# Substitutions in a minibinder against a bacterial cytidylyltransferase

The target was 2-C-methyl-D-erythritol 4-phosphate cytidylyltransferase from Rubrobacter xylanophilus.

Target sequence: MSGAVALVLAGGSGTRMGRPKQFIELLGRPALYHTLRAFQEAREVERIYAVGEEERIRDLASGCGIDKLCGCARPGESRALSARNGLLLCGEEDGVICLIHDGSRCLVTPQLIGRVVRAVEEGADGAIPAVPVPDTIKVADGERVLKTLDRSSLRAAQTPQAFRLGLLRRVFSAPEEVLREATDDASLVERAGGEVRLVPGERTNIKLTSPEDLVLAEAILAARERRGSRL

Starting binder sequence: GLSYMENMVGLLKILVRPLRNGIFDVDPREAAREQLRANEYDGSPEAIQDFVDRAARHYSLLSSVTRAAQ

Predicted complex (target, then binder):
């Protein structure tokens, strides 16, 4: 049993949808509830820490079987600064595996969580899920195309991204300007010389960014409820 | 007419209903083109093709998940 911890980042405002997207309801529960439930159900995860509005997060978890949720930190000015705030709350030893996850990826599965944890247990410095890139990617300078990348060598990164706490603590001690420029947690580990492994991601593990994503997410959740039903 | 996003949301809501009823014979590309025509979408040919391709990818994902739940 791995005894990993999860750090769920839920501090974004979601301004494109006119309200905090992590609290928009899907099948009668906030998107963030579905995220937390996946980590609750994952055998490898022992504790969940969140970063966001503590009262709202505690309210949505209360009475809903999310008993691994054990702390909530305040958001920072950026994703990486929010992650740093959450890491400061984690009291576990340096050898413990920590998964950092975007709270708006509410379709993450316990199976994906386990796959990422196992890769770190097997010796990687870090592990992230990724899926193939469907579109041709151009490197550009303003309006000029500089080159076309080979899609077969590209992957679209997802979360959860898993690392040992000791490594994360060292990496997130970088100056704030370095942290603010990071687009994901793996990039900070890569800058520090760590080896990040890819594991197969899931096409369903989308990030909620636009109204169409809400329609997709609700439909996927509904289909999963039918599979889990004894009807 | 309706924007790209409004058309995509509307189309996906329509496509979900047959899938929930176990009907998988809808052509998502044809449905996407019909959606745009019916709502007088005036985007470029490139935007129309992007919409159609994106709709087909969404339908493929939804169809796959729904079949697995059957």
């Amino acid at each position: 049993m791995s005894g990993a911890v999860a750090l769920v980042l839920a501090g974004g405002s979601g301004t494109r949808m006119g309200r905090p997207k992590q609290f928009i309801e899907l099948l009668g529960r906030p998107a963030l509830y579905h995220t937390l439930r996946a980590f609750q159900e994952a055998r490898e995860v022992e504790r969940i820490y969140a970063v966001g509005e503590e009262e709202r997060i505690r309210d949505l978890a209360s009475g809903c079987g999310i008993d691994k949720l054990c702390g909530c930190a305040r958001p920072g000015e950026s994703r990486a600064l929010s992650a740093r705030n959450g890491l400061l709350l984690c009291g576990e030893e340096d050898g413990v595996i920590c998964l950092i996850h975007d709270g708006s990826r509410c379709l993450v599965t316990p199976q994906l969580i386990g796959r990422v944890v196992r890769a770190v247990e097997e010796g990687a410095d870090g592990a992230i899920p990724a899926v193939p890139v469907p579109d041709t990617i151009k490197v550009a300078d303003g309006e000029r195309v500089l080159k076309t990348l080979d899609r077969s060598s590209l992957r679209a990164a997802q979360t959860p991204q898993a690392f040992r706490l000791g490594l994360l603590r060292r990496v997130f001690s970088a100056p704030e300007e370095v942290l603010r420029e990071a687009t994901d947690d793996a990039s900070l580990v890569e800058r520090a010389g760590g080896e990040v492994r890819l594991v197969p991601g899931e096409r369903t593990n989308i990030k909620l960014t636009s109204p169409e994503d809400l329609v997709l997410a609700e439909a996927i959740l509904a289909a999963r409820e039918r599979r889990g039903s004894r009807l | 007419g309706l924007s790209y996003m409004e058309n995509m949301v509307g189309l996906l809501k329509i496509l979900v209903r047959p899938l929930r009823n176990g009907i998988f014979d809808v052509d998502p590309r044809e449905a996407a083109r019909e959606q745009l025509r019916a709502n007088e979408y005036d985007g470029s040919p490139e935007a129309i093709q992007d919409f159609v391709d994106r709709a087909a990818r969404h339908y493929s994902l939804l169809s796959s998940v729904t079949r697995a739940a059957q």

All structures and outcomes below were computed, and none was confirmed by experiment.

1. Arg57Asp + Arg67Lys left predicted affinity about level with the starting design, which remained the template. In the binder's third helix, Arg57 had rested against target Pro134, whereas Asp57 formed a salt bridge and a backbone hydrogen bond with target Arg203. Binder Leu61 lost its contact with target Thr204, and position 67 had no stable partner as either arginine or lysine. The new charge pair may simply have offset the lost packing.

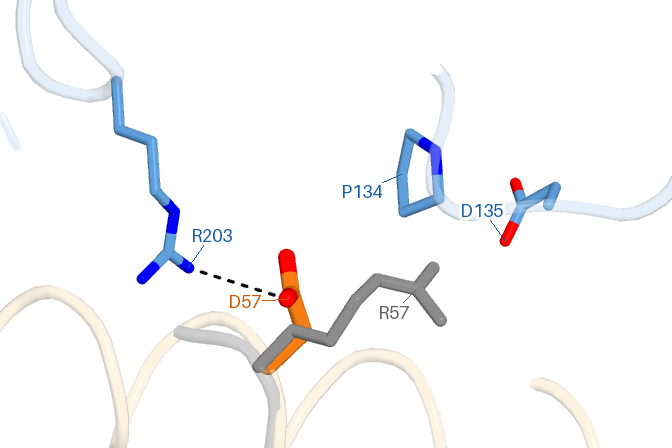
Arg57Asp near target Pro134, Asp135 and Arg203, with the old side chain gray, the new one orange and target residues blue. Dashes in these pictures mark polar contacts in a single prediction; the discussion ignores those that don't recur across predictions.

2. Ala69Val was predicted to be harmful and was dropped. Near the end of the third helix, alanine had fitted against target Ala223 and Arg227. Valine kept both, reached target Arg226 and made a backbone hydrogen bond to Arg230. Binder Leu61 and Ser64 also gained contacts, but Met5 lost target Ser210 and Glu212. Perhaps the branched side chain shifted the binder at the expense of the interface's other end.

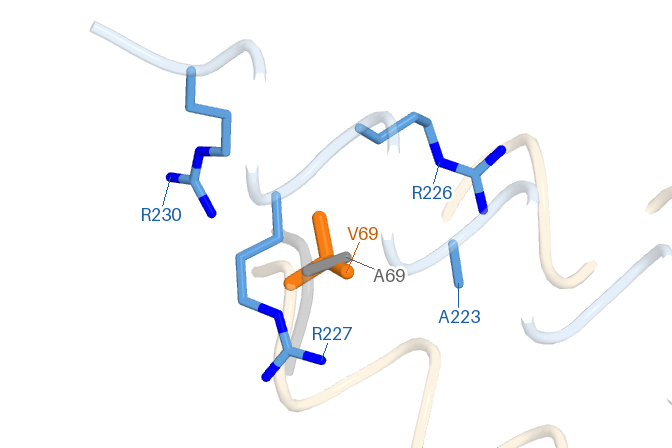
Ala69Val beside target Ala223, Arg226, Arg227 and Arg230.

3. With Val9Phe + Leu62Trp, predicted affinity fell sharply, and the template stayed. Val9, in the binder's first helix, had lain against target Pro211 and Glu212, while Leu62 in the third met target Leu216. The variant could not be placed reliably on the target. Large aromatic rings may not fit where these smaller aliphatic side chains sat, though neither substitution can be blamed individually.

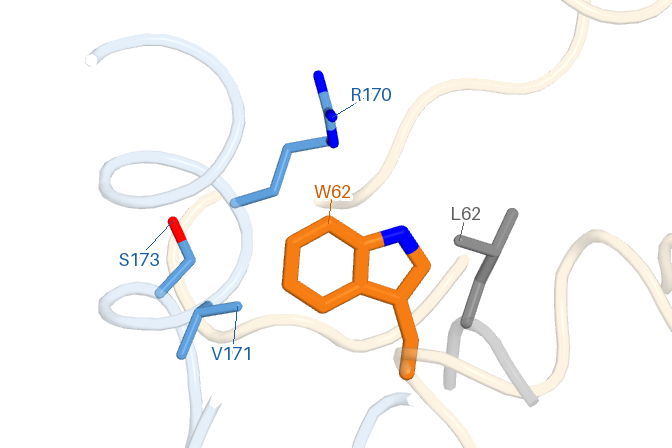
Leu62Trp, with the template superposed on the variant and target Arg170, Val171 and Ser173 drawn.

4. Leu12Phe + Val16Trp + Arg54Asn gave a much lower predicted affinity and was discarded. Binder Leu12 had nestled among target Glu212, Val215 and Leu216, Val16 had faced target Ala219, and Arg54 had formed a salt bridge with target Glu212. No dependable binding arrangement emerged. Crowding against the target helix and loss of the charge pair were both plausible causes.

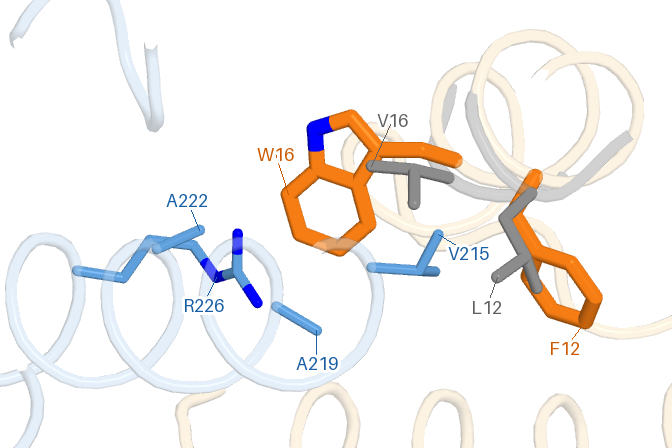
Leu12Phe + Val16Trp, with the binders superposed, near target Val215, Ala219, Ala222 and Arg226.

5. Met5Asn + Arg54Tyr was predicted to be very harmful, so neither substitution was kept. Both original residues had engaged target Glu212: Arg54 through its charge, and Met5 through packing that extended to target Ser210 and Pro211. The variant's position on the target was uncertain. A short amide and an uncharged ring may have been unable to replace that combined hold on the start of the target helix.

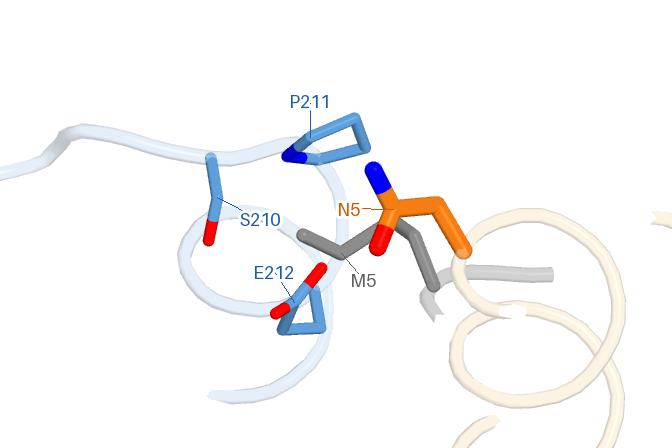
Met5Asn with target Ser210, Pro211 and Glu212.

6. For Arg20Glu + Arg57Glu + Ala68Glu, predicted affinity was far lower, and the template was unchanged. Binder Arg20 had sat near the like charge of target Arg226, Ala68 had grazed target Arg227, and Arg57 had leaned on target Pro134. Glutamates near target arginines might look complementary, yet no trustworthy complex was predicted. The old contacts did not explain so large a loss.

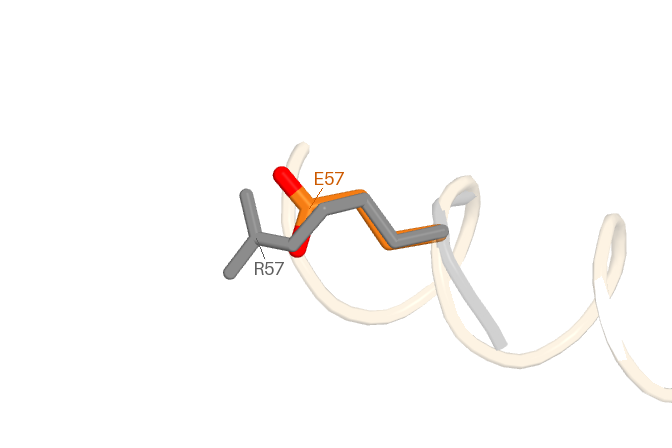
Arg57Glu, with the binders superposed and no target residue near enough to draw.

7. Met5Val was predicted to be harmless, but brought no gain and was not adopted. Methionine had spanned target Ser210, Pro211 and Glu212, while the shorter valine reached only Pro211. This single substitution suggested that the other two contacts were dispensable, which also made their loss a doubtful explanation for variant 2.

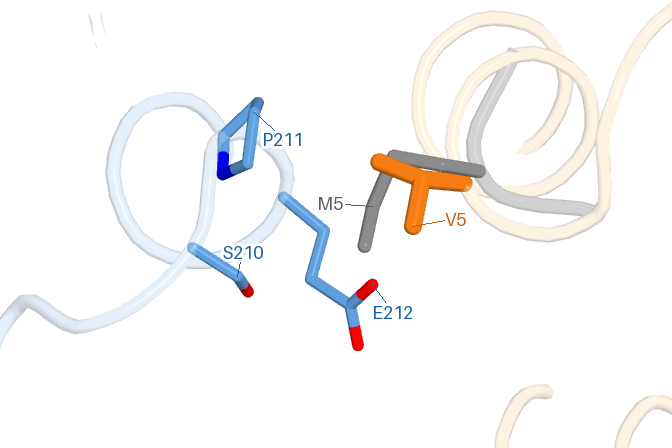
Met5Val next to target Ser210, Pro211 and Glu212.

8. His58Ile + Leu61Asp made predicted affinity fall steeply and was rejected. In the binder's third helix, His58 had hydrogen-bonded to target Glu212 and touched Leu216, while Leu61 had lain across target Arg203 and Thr204. The new contacts could not be assigned with confidence. Isoleucine's side chain cannot hydrogen-bond, and aspartate puts a charge where a hydrophobic group had been, so either could have contributed.

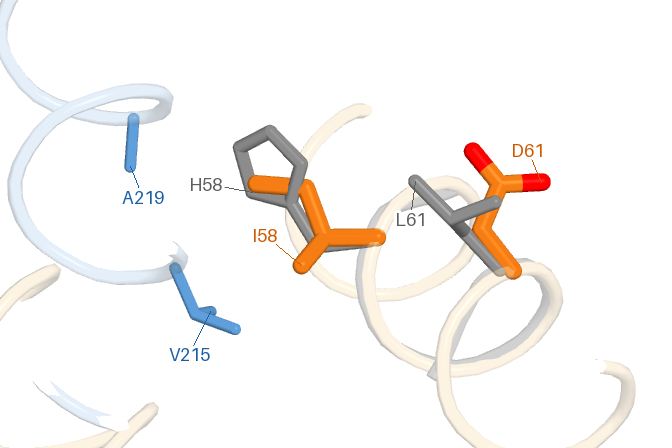
His58Ile + Leu61Asp, with the binders superposed and target Val215 and Ala219 drawn.

9. Predicted affinity fell with Arg20Glu + Ala38Glu, which was set aside. Glu20 removed the binder's positive charge from beside target Arg226, but only brushed that residue and formed no salt bridge. Position 38, in the binder's second helix, had no lasting target contact before or after, and Met5 lost target Ser210. These small differences did not clearly account for the decline.

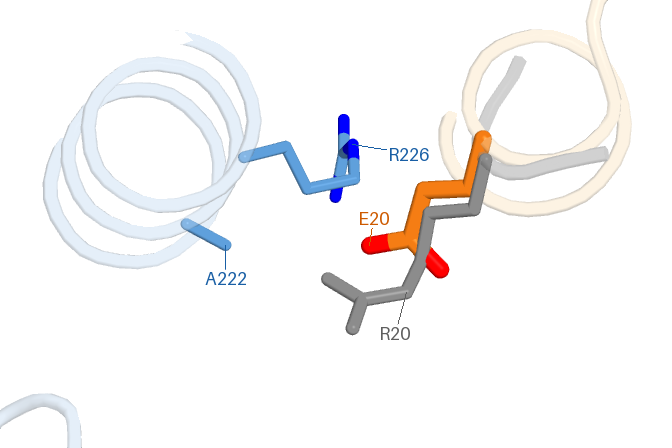
Arg20Glu near target Ala222 and Arg226.

10. Ala68Tyr + Ala69Trp was predicted to be harmful and was not carried forward. Tyr68 lost alanine's faint contact with target Arg227, whereas Trp69 kept target Ala223 and Arg227 and added Arg224. Binder Arg20 and Ser64 gained hydrogen bonds, and Met5 again lost target Ser210 and Glu212. Together with Ala69Val, this hinted that position 69 suited a small residue, although the tyrosine may have shared responsibility here.

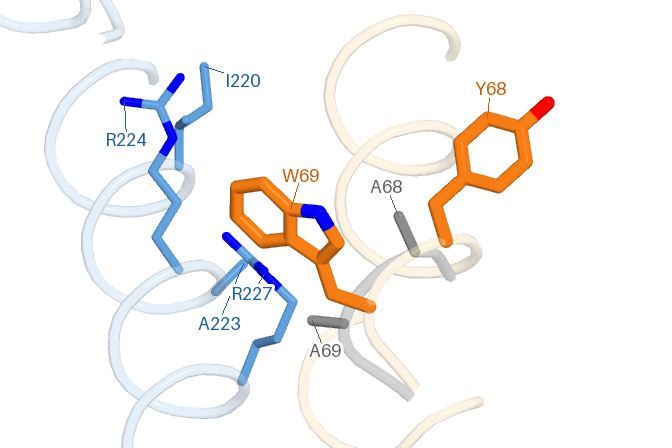
Ala68Tyr + Ala69Trp beside target Ile220, Ala223, Arg224 and Arg227.

11. Ser60Tyr left predicted affinity essentially unchanged, and the template kept its serine. That third-helix residue had only skimmed target Arg203, and tyrosine found no steady partner. Elsewhere, binder Met5 traded target Ser210 and Glu212 for Arg16, and binder Ala68 gained a backbone hydrogen bond to target Arg227. The ring was probably tolerated because it lay outside the closely packed interface.

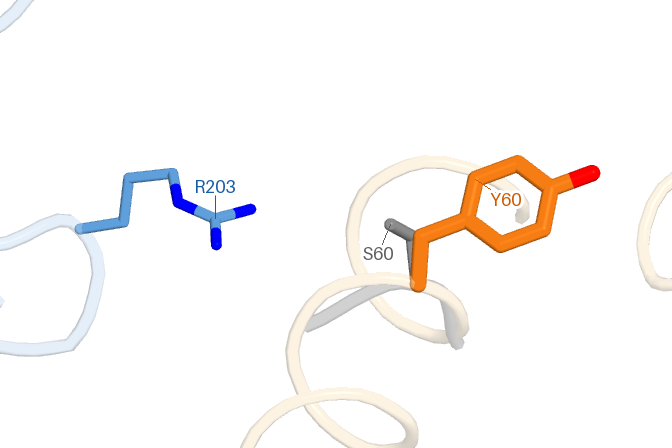
Ser60Tyr with target Arg203.

12. Arg20Trp + Leu61Tyr + Thr66Asp was predicted to be strongly harmful and was dropped. Trp20 covered target Ala219, Ile220 and Ala223 and made a backbone hydrogen bond to Arg226, replacing an unfavorable pairing of charges. Tyr61 retained leucine's packing with target Arg203 and Thr204 and hydrogen-bonded to their backbone. Asp66 formed a salt bridge with target Arg227, where threonine had made only marginal contacts. However, binder Met8 and Val9 both lost target Glu212. The bulkier residues may have pried the first helix from its seat, outweighing the attractive new interactions.

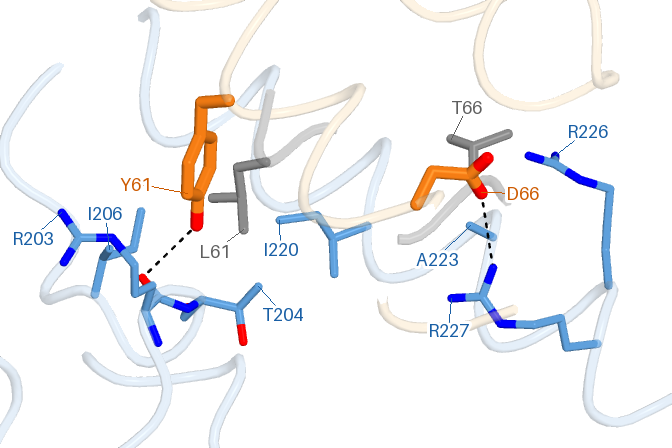
Leu61Tyr + Thr66Asp among target Arg203, Thr204, Ile220, Ala223, Arg226 and Arg227.

13. With Leu15Phe + Ser64Asp + Thr66Ile, predicted affinity rose, and this variant became the template. Ser64 in the third helix had lacked a stable partner, but Asp64 formed a salt bridge with Arg203 in a target loop. Binder position 15 still made no steady contact, Ile66 grazed target Ala223 and Arg226 just as threonine had, and Leu61 lost target Thr204. The new charge pair was the likeliest source of the gain, although no variant isolated it.

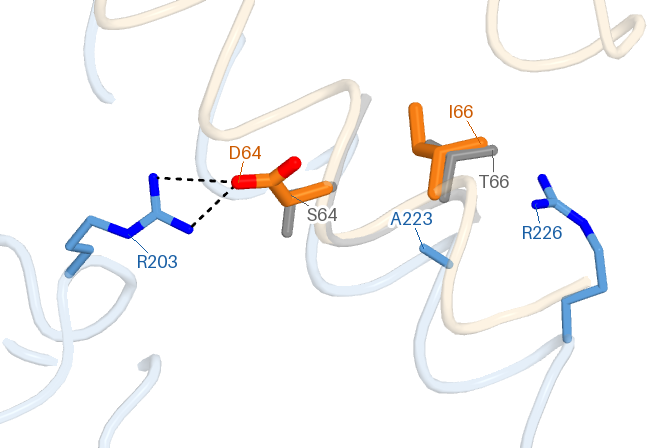
Ser64Asp + Thr66Ile near target Arg203, Ala223 and Arg226.

14. Ser3Thr + Met5Gln was predicted to be slightly helpful, and both substitutions joined the template. Position 3, in the binder's opening loop, had no consistent target contact in either form. Met5 had by now been touching only target Pro211, and glutamine did the same, presumably through the methylene groups beneath its polar tip. The contacts offered no explanation for the small gain.

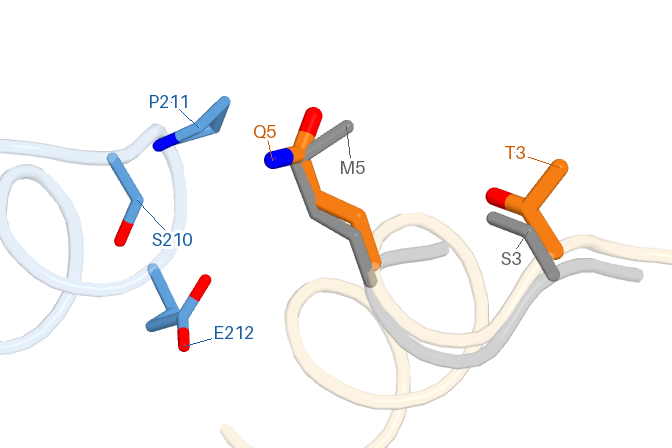
Ser3Thr + Met5Gln with target Ser210, Pro211 and Glu212.

15. Predicted affinity was lower for Val9Gln, so valine stayed. It had packed against target Pro211 and Glu212, whereas glutamine held only Pro211. A new backbone hydrogen bond between binder Arg20 and target Arg226 did not make up the difference. Unlike position 5, one helical turn away, position 9 seemed to need a compact hydrophobic side chain.

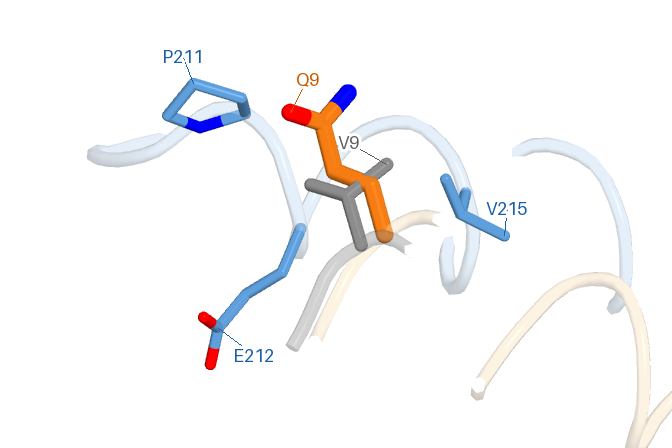
Val9Gln beside target Pro211, Glu212 and Val215.

16. Gln5Glu + Arg57Asp + Ala68Glu was predicted to be harmless but no better, leaving the template as it was. Glu5 kept target Pro211 and added a salt bridge to target Arg16, while Glu68 turned a faint contact with target Arg227 into packing and a salt bridge. In this template, however, Arg57 had both touched target Pro134 and paired with Asp135. Asp57 gave up those interactions and placed a negative charge near Asp135, possibly cancelling the gains.

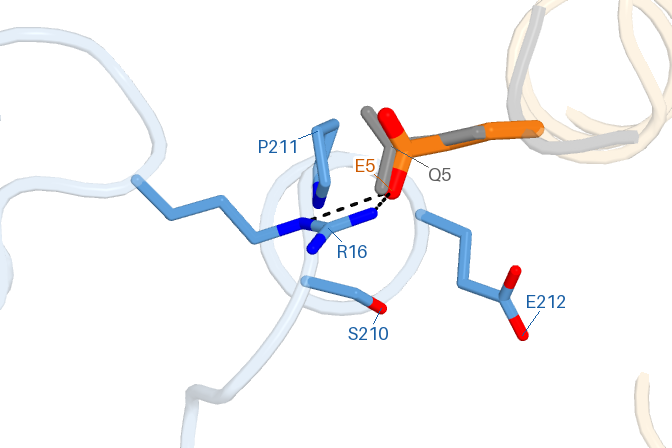
Gln5Glu near target Arg16, Ser210, Pro211 and Glu212.

17. With Gln5Glu + Arg54Lys + Arg57Asp, predicted affinity held steady, and nothing was carried forward. Glu5 still met target Pro211 but this time lay near the like charge of Glu212. Lys54 scarcely reached target Glu212, losing arginine's salt bridge, and Asp57 exchanged target Pro134 and Asp135 for a salt bridge with Arg203. The Arg54 bridge therefore appeared replaceable, at least alongside these other substitutions.

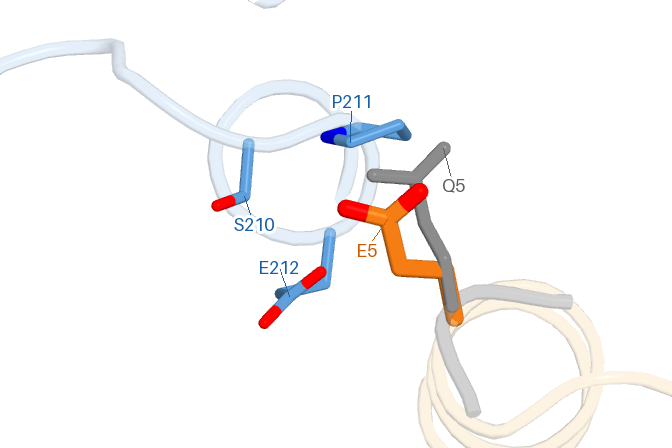
Gln5Glu with target Ser210, Pro211 and Glu212.

18. Arg20Gln gave a slightly higher predicted affinity and entered the template. This first-helix arginine had made only glancing contact with target Arg226, whereas glutamine formed a backbone hydrogen bond to it. Arg20 had made such a bond in other variants without a net benefit, so the advantage may have come from making it without bringing two positive charges together.

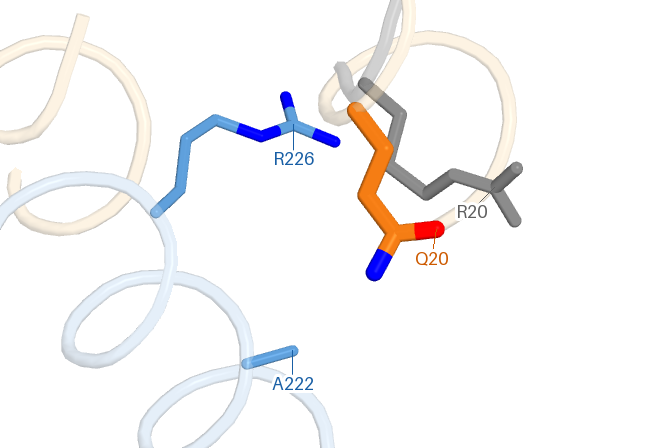
Arg20Gln beside target Ala222 and Arg226.

19. Lys13Met + Gln20Glu + Arg57Ile made no appreciable difference to predicted affinity, and the template was retained. Met13 lay against target Val215 as lysine had, suggesting that the contact depended on the hydrocarbon part of the side chain. Glu20 swapped the backbone hydrogen bond to target Arg226 for packing and a salt bridge. Ile57 kept target Pro134 but lost the bridge to Asp135, and binder Ala68 lost its backbone hydrogen bond to target Arg227. Gains and losses plausibly balanced.

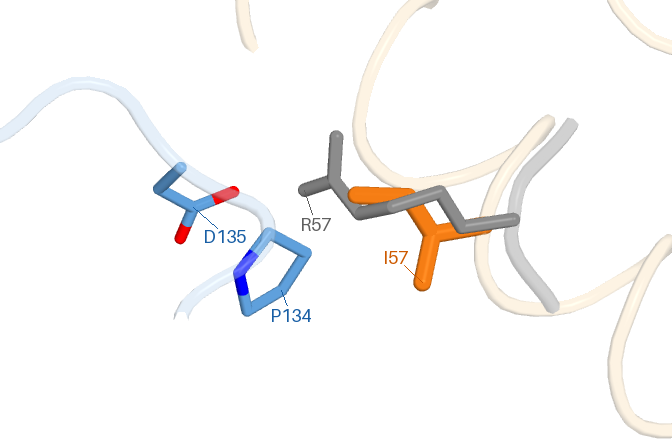
Arg57Ile next to target Pro134 and Asp135.

The best design overall was variant 18, which carried Ser3Thr + Met5Gln + Leu15Phe + Arg20Gln + Ser64Asp + Thr66Ile. Its predicted affinity was far higher than that of the starting design, and its interface was modelled with confidence.

Final binder sequence: GLTYQENMVGLLKIFVRPLQNGIFDVDPREAAREQLRANEYDGSPEAIQDFVDRAARHYSLLSDVIRAAQ

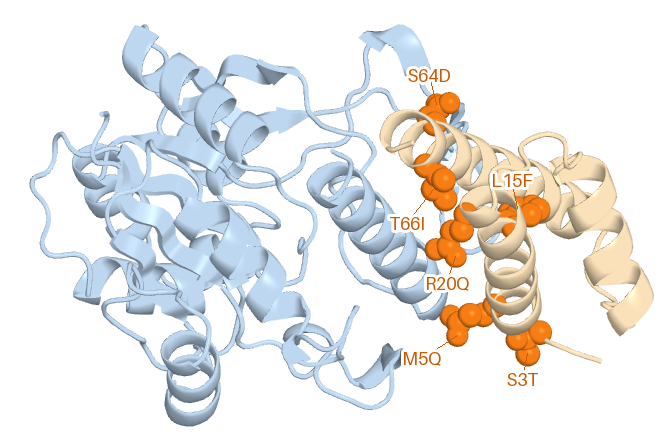
The whole final complex, with the target pale blue, the binder pale orange and side chains that differ from the start as orange spheres.

The predictions favored a binder that laid two helices along the target helix running from Pro211 to Arg227, using hydrophobic side chains of modest size. Binder Met8, Val9, Leu12 and Val16, with Lys13, covered target Pro211, Glu212, Val215 and Ala219. Binder His58, Leu62, Val65 and Ala69 met target Leu216, Ile220 and Ala223, while Leu61 rested on target Arg203. Single substitutions supported keeping valine at position 9 and alanine at 69; evidence for the others came from combined substitutions or contacts alone.

Around that core, the predictions favored an aspartate at binder position 64 facing target Arg203, though it arrived with two other substitutions, and a neutral glutamine at 20 beside target Arg226. Binder position 5 accepted methionine, valine, glutamine or glutamate, each touching target Pro211. Position 57 was also flexible, with arginine able to engage both target Pro134 and Asp135.

The predictions disfavored variants that put large aromatic rings into the core, enlarged position 69, or made positions 9 or 61 polar. They also gave no reason to collect contacts for their own sake, since several variants gained salt bridges or packing while predicted affinity stayed level or fell.